A binder for this site on the PIN family putative toxin from Tenggerimyces flavus faced a mixed chemical problem. Aliphatic and aromatic side chains lay among polar groups and a cluster of lysine and arginine, so a partner had to cover greasy surface without leaving buried charges or hydrogen-bonding groups unsatisfied. The starting design was a helical minibinder of 77 residues.

Target sequence: MPSPRRVIIDPNVWISALINPRGVPAQVVQLVMAGDIVPLVTAELLNELGGVLQRPKFRRWIKLEDAVAFVDALRLHSETVETAPPTQTTRDPKDVYLVAMSEASGAQIITGDADLLDAELQPPAVTPQQFLATWNG

Starting binder sequence: VLFRASGSARAERRERAFRRFVEAYRESPAAADDLAPDLIEELDDPDITPEMRRRINRAVAIYIYEDDDELFERLMR

Structure prediction before any mutation:
């Protein structure tokens, strides 16, 4: 089986990479930028990410035009997933779309969210650190 | 290097970084802005416990969204 090439990256991981470009979340993003992994997206994921980055507090980390350009670039260079309502459960309704993406694609979710990590999903969700440990191995 | 931070010293640093961040966020979300990069960096330590990883990731998520004082207070328990 090939290593995970197609991944679902929780918007919080994208945003954490922006806040600290030298941290572990940023290392996952570096794999995307290098073309080593392919992020999966939906309109819902892109809208959430774009909505957060447009909030005024994020001007300290990114100019508005750069945030818009980043989301546009992600939309153009990521793989779009068509989803159906998921059969697997998670405690937080706001995460249901990520579970749906995973079920439709078979891709693993990369997240720090305990609700997703504890949900016993198939494939299991992993932290950025856990993902990198298997990637570097 | 003649000295290195011990495992318990690094754990104490992570706890301190977490407490500083949470206390600043309670005062105002803007007060936490300068602390967010350092808190995220604590996730790099391979010795971080699953419990501390969960707390840090959840604090960062709440900071990002600025939307749930009840959830933030639960994180603090």
């Amino acid at each position: 089986m090939p290593s995970p090439r197609r991944v679902i990256i929780d918007p919080n991981v994208w945003i954490s990479a922006l806040i600290n470009p030298r941290g572990v979340p940023a290392q996952v993003v570096q794999l995307v930028m290098a073309g080593d992994i392919v992020p999966l997206v939906t309109a819902e994921l892109l809208n959430e990410l774009g909505g957060v980055l447009q909030r005024p507090k994020f001007r300290r980390w990114i100019k508005l035009e750069d945030a818009v350009a980043f989301v546009d670039a992600l939309r153009l260079h990521s793989e779009t997933v068509e989803t159906a309502p998921p059969t697997q459960t998670t405690r937080d309704p706001k995460d249901v779309y990520l579970v749906a993406m995973s079920e439709a694609s078979g891709a693993q979710i990369i997240t720090g969210d305990a609700d997703l990590l504890d949900a016993e999903l198939q494939p299991p969700a992993v932290t950025p650190q856990q993902f990198l440990a298997t990637w570097n191995g | 290097v003649l000295f290195r931070a011990s495992g318990s010293a690094r754990a104490e640093r992570r706890e301190r970084a977490f407490r500083r961040f949470v206390e600043a966020y309670r005062e105002s979300p803007a007060a936490a802005d300068d602390l967010a990069p350092d808190l995220i960096e604590e996730l790099d330590d391979p010795d971080i416990t699953p419990e501390m990883r969960r707390r840090i990731n959840r604090a960062v998520a709440i900071y990002i969204y600025e939307d749930d004082d009840e959830l933030f207070e639960r994180l603090m328990r």

All structures and binding effects described here were computed rather than measured, and however reasonable they look, they remain predictions. Each variant was made from the best design so far and compared with it, and every mutation was in the binder.

## Variant 1: I40A

I40A was predicted to be severely damaging. In the starting design, I40 projected from binder helix 2 and rested against target S16, I19 and N20. With alanine there, the binder could no longer be placed reliably on the target. A methyl group fills much less space than a branched isoleucine, so the mutation probably removed packing needed to seat the helix.

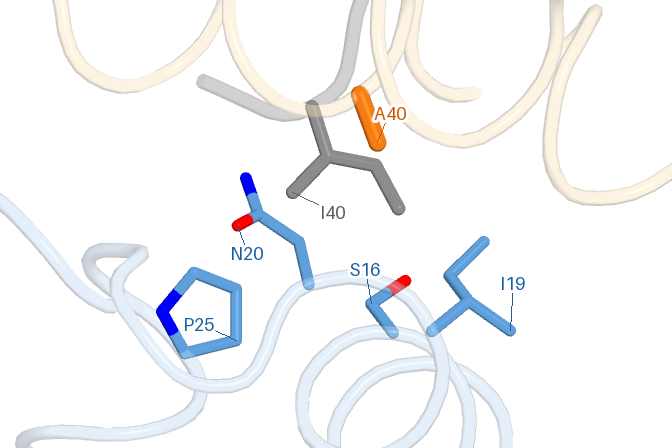
I40A beside target S16, I19, N20 and P25, with the old side chain in gray, the new one in orange and the target's residues in blue. These views use one predicted model apiece and draw its polar contacts as dashes; some don't hold up in repeat predictions, and the text doesn't count them.

## Variant 2: D33K

The D33K variant was far inferior by the score. D33, also in helix 2, had lain against target R60 and formed a salt bridge with it, whereas the lysine variant had no dependable bound structure. The likely cause was the charge reversal, which replaced an attraction with a positive group close to target R60 and K57.

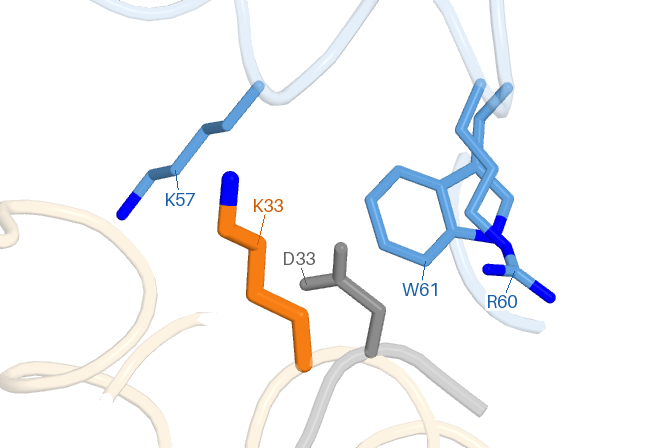
D33K with target K57, R60 and W61.

## Variant 3: R53Q

R53Q was predicted to be tolerated, with essentially no change. The arginine in binder helix 3 had leaned on target T127, while the shorter, neutral glutamine only grazed T127 and Q129. Neither the charge nor the reach of arginine seemed to matter much here. The starting design remained the best design so far.

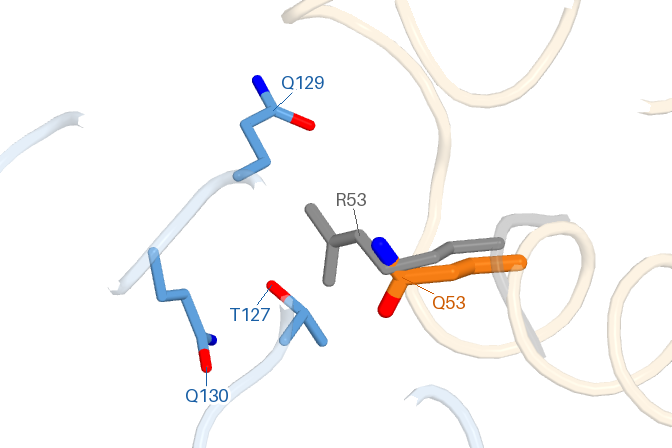
R53Q near target T127, Q129 and Q130.

## Variant 4: P37E and R54K

Together, P37E and R54K were inferior by the score. P37 in helix 2 had sat against target I19 and N20, with a backbone hydrogen bond to N20. Glutamate still touched N20 but lost both that bond and the I19 contact. In helix 3, K54 kept the arginine's contact with target A114, but its positive charge lay close to target R91. Poorer nonpolar packing at 37 or repulsion at 54 could each have contributed.

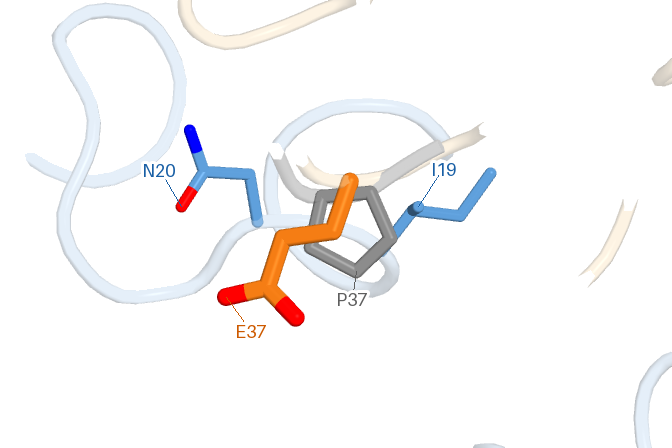
P37E next to target I19 and N20.

## Variant 5: A36L and V60L

Combining A36L with V60L was predicted to be damaging. In helix 2, A36 had only brushed target I19, and leucine made fuller contact with I19 and W61. In helix 3, position 60 remained at the fringe of target S16 with either side chain. Binder I64 also gained contact with target V52. These additions did not explain the decline, although the extra bulk may have strained the fit. Both mutations were dropped.

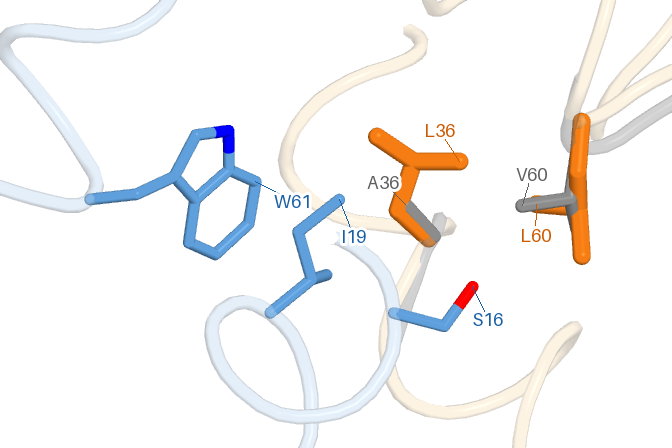
A36L and V60L with target S16, I19 and W61.

## Variant 6: E41Q

E41Q proved superior by the score. The glutamate in helix 2 had made only glancing contact with target N20, and the glutamine formed a hydrogen bond to it. An amide has nearly the shape of a carboxylate, but it can donate as well as accept hydrogen bonds and costs less to remove from water. Either property may have helped beside the neutral asparagine. This variant became the best design so far.

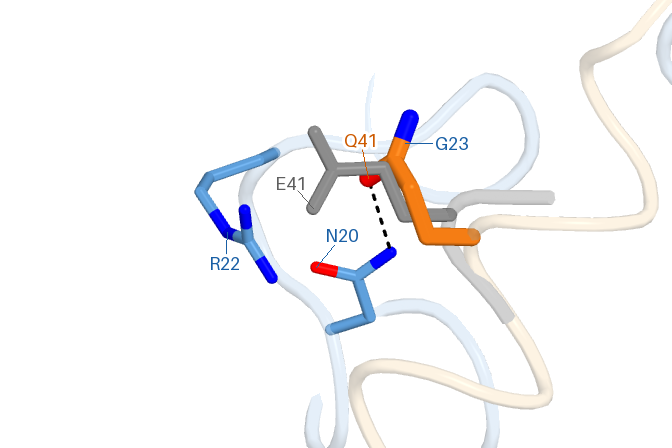
E41Q near target N20, R22 and G23.

## Variant 7: Y63A

Y63A, made on the E41Q design, was predicted to be highly damaging. Y63 in helix 3 had lain along target K57 and hydrogen-bonded to it through the backbone. Alanine preserved the backbone bond but gave up the packing. Salt bridges appeared from binder D33 to target K57 and from binder R54 to target D118, evidently without making up the loss. An aromatic ring can cover the hydrocarbon stem of a lysine, and that was probably what the variant lacked.

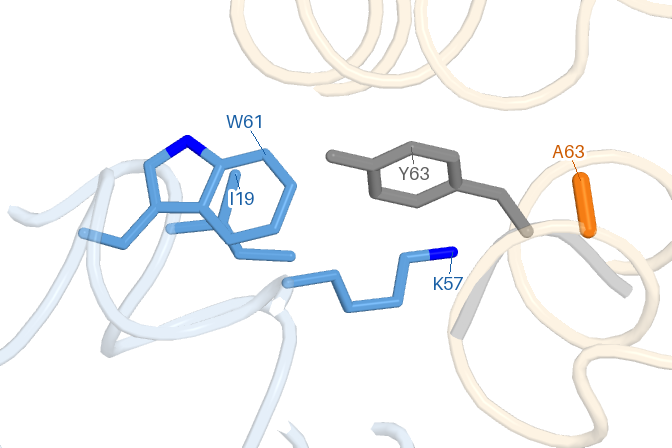
Y63A with target I19, K57 and W61.

## Variant 8: Y63R and E66G

By the score, the pair Y63R and E66G was greatly inferior. Both original residues had engaged target K57, the tyrosine by packing and a backbone hydrogen bond, and E66, in the loop after helix 3, by packing and a salt bridge. No trustworthy arrangement of the complex emerged for the variant. Placing a cation beside K57 while removing its acidic partner was plausibly unfavorable, and glycine may have loosened the loop, but the effects could not be separated.

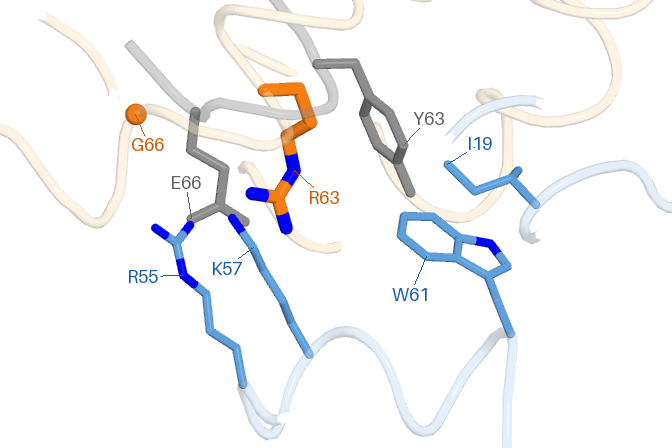
Y63R and E66G with target I19, R55, K57 and W61.

## Variant 9: Y63G

Y63G was predicted to be damaging. Like alanine, glycine kept the backbone bond to target K57 without the ring's packing, and the same salt bridges appeared at binder D33 and R54. Binder I64 gained contact with target W61 but lost I15 and its backbone bond to R55, while binder Y65 lost its hydrogen bond to target E48. The tyrosine at 63 may therefore have helped position its neighbors. The contacts did not show why glycine cost less than alanine.

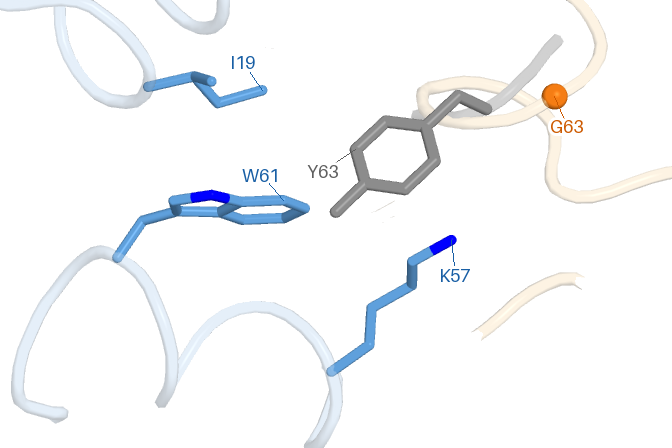
Y63G with target I19, K57 and W61.

## Variant 10: E66M and R77Q

The variant carrying E66M and R77Q was inferior by the score. Methionine only skimmed target R55 and K57, where glutamate had rested against K57 and paired with its charge. Binder D67 picked up a salt bridge to target R55. Position 77, at the binder's C terminus, had no lasting contact with the target in either form. The weakened engagement of K57 was thus the likelier cause, although E66M was not tested alone.

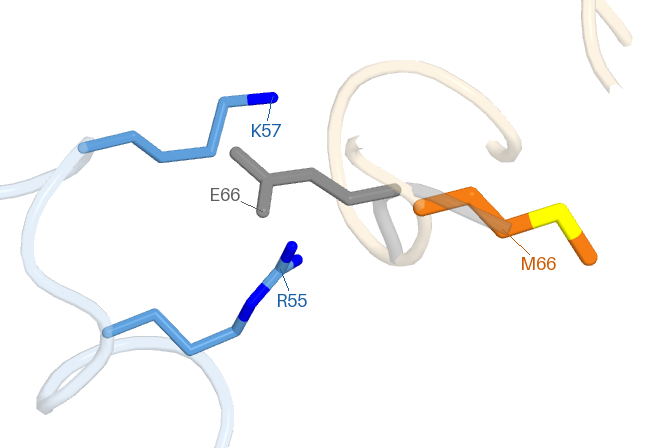
E66M beside target R55 and K57.

## Variant 11: I40S

I40S was predicted to do heavy damage. The isoleucine's contacts with target S16, I19 and N20 gave way to a complex that could not be modelled with confidence. A hydroxyl might in principle have bonded to the nearby serine or asparagine, yet the outcome resembled that of alanine. Both results suggested that this position needed nonpolar bulk.

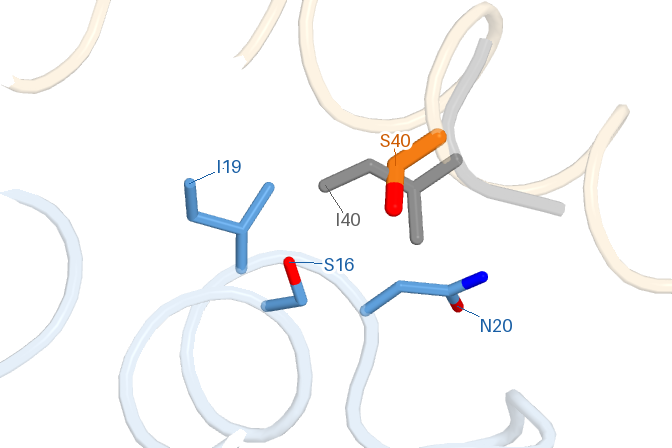
I40S with target S16, I19 and N20.

## Variant 12: R77A

R77A left the score about level. Neither arginine nor alanine at the end of the binder made persistent contact with the target. That the arginine was dispensable supported the inference that E66M had caused the decline in variant 10. The E41Q design remained the best design so far.

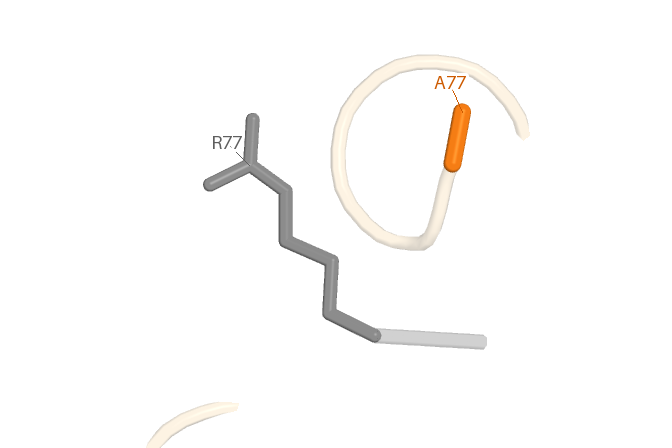
R77A, with the old binder laid onto the new pose and no target residue close enough to be drawn.

## Variant 13: A36K and D44A

A36K with D44A came out far inferior by the score. A36 had been in marginal contact with target I19. Further along helix 2, D44 had touched target G23 and V24, hydrogen-bonded to the backbone of V24, and used its own backbone to bond to Q129. The variant had no reliable docked position. Lysine may have been too long and charged for the space beside I19, and alanine could not supply a side-chain hydrogen bond, so either mutation could have been responsible.

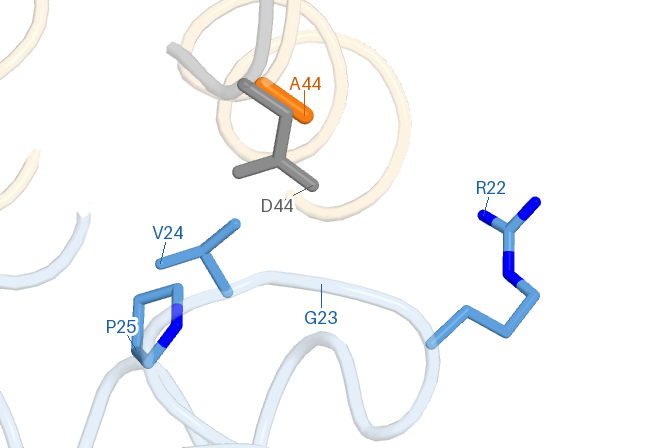
D44A near target R22, G23, V24 and P25, with the variant laid onto the earlier design's pose.

## Variant 14: R74L

R74L was predicted to be advantageous. Position 74 lay in binder helix 4 and did not consistently reach the target as either arginine or leucine, so the contacts offered no explanation. Leucine may have steadied the binder's own fold, or losing a positive charge may have suited the basic site. R74L joined E41Q in the best design so far.

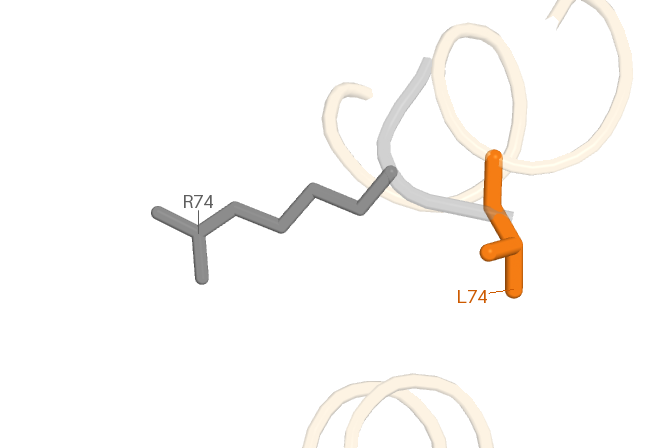
R74L, with the old binder laid onto the new pose and no target residue near enough to be shown.

## Variant 15: A36V and L43R

With A36V and L43R, both in helix 2, the design was superior by the score. Valine settled against target I19, where alanine had only brushed I19 and W61. L43 had scarcely reached target V24 and Q129, whereas arginine hydrogen-bonded to N12 and S16. A modest increase in nonpolar volume and a long hydrogen-bond donor both made chemical sense, but neither was tested alone.

The interface also shifted elsewhere. Binder P46 came against target Q129, binder N57 bonded to the backbone of target G112, and binder Y63 bonded to target W61. Binder D44 lost its contact with G23 and its bond to the V24 backbone, and binder Q41 lost its bond to N20, so those interactions were apparently not essential in this arrangement. Both mutations were carried forward.

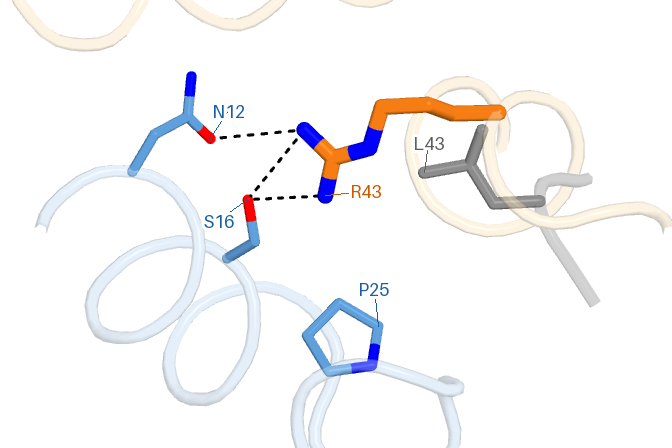
L43R with target N12, S16 and P25.

## Variant 16: D67E

D67E was predicted to be tolerated, bringing neither gain nor loss. The aspartate in the loop after helix 3 had formed a salt bridge with target K94, but the longer glutamate found no regular partner. Binder Y63 also lost its packing against target W61, and binder E66 its salt bridge to K57. Exposed ion pairs compete with water and often contribute little individually, which may account for part of this tolerance. D67 was retained.

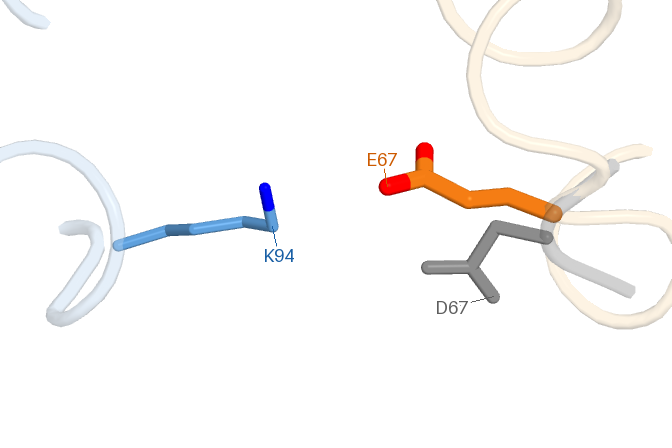
D67E near target K94.

## Variant 17: D38E and I56L

The score was about the same with D38E and I56L. Position 38 in helix 2 and position 56 in helix 3 had no sustained contact with the target before or after mutation. One change kept a negative charge and the other kept nonpolar volume, so they probably disturbed little. Neither was adopted.

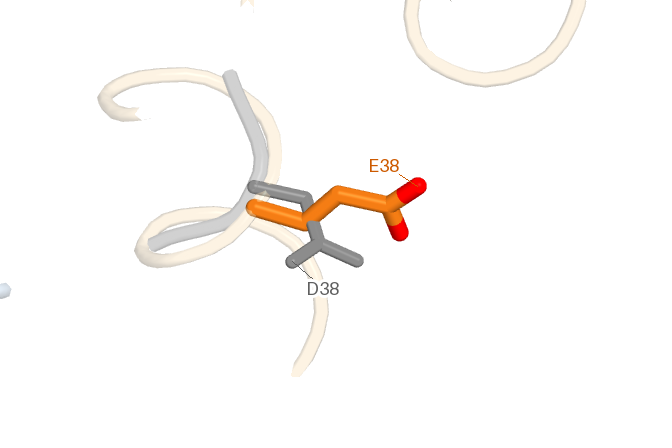
D38E, with no target residue close enough to be drawn.

## Variant 18: D34L and E66L

D34L together with E66L was predicted to be very damaging. D34 in helix 2 had formed a salt bridge with target R60, and E66 had lain against target K57 and paired with its charge. With leucines at both positions, no credible bound structure was obtained. Removing both acids probably left the basic patch poorly complemented, though the share due to each was unknown.

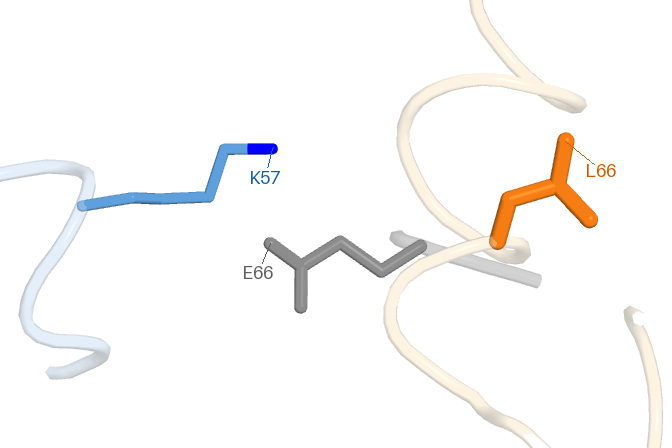
E66L beside target K57, with the variant laid onto the earlier design's pose.

## The resulting design and what the target favored

The overall best design was variant 15, which carried A36V, E41Q, L43R and R74L. It was far superior to the starting design by the score, and its interface was predicted with confidence.

Final binder sequence: VLFRASGSARAERRERAFRRFVEAYRESPAAADDLVPDLIQERDDPDITPEMRRRINRAVAIYIYEDDDELFELLMR

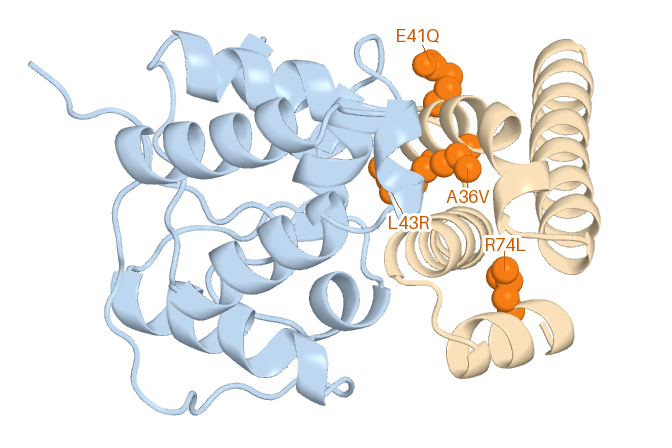
The whole final complex, with the target in pale blue, the binder in pale orange and the side chains that differ from the start as orange spheres.

The predictions favored an interface carried by binder helix 2 and the end of helix 3. The clearest preferences were for a bulky nonpolar residue at 40, against target S16, I19, N20 and P25, and for tyrosine at 63, against target I19, K57 and W61. Small side chains fared poorly at both. Binder P37, I64 and Y65 completed this surface, although P37 was changed only in a pair and the other two were never varied.

Around these contacts, the predictions favored acids at binder 33, 34 and 66, facing target R60 and K57, with the evidence for 34 and 66 coming only from paired mutations. They also favored a neutral amide at 41, leucine at 74 away from the interface, and valine at 36 combined with an arginine at 43 that reached target N12 and S16. Positions 38, 53, 56, 67 and 77 accepted the changes tried. The changes to avoid, on these predictions, were shrinking I40 or Y63, putting a positive charge at 33, and stripping acids from beside the basic patch, while leucine or lysine at 36 also warranted caution.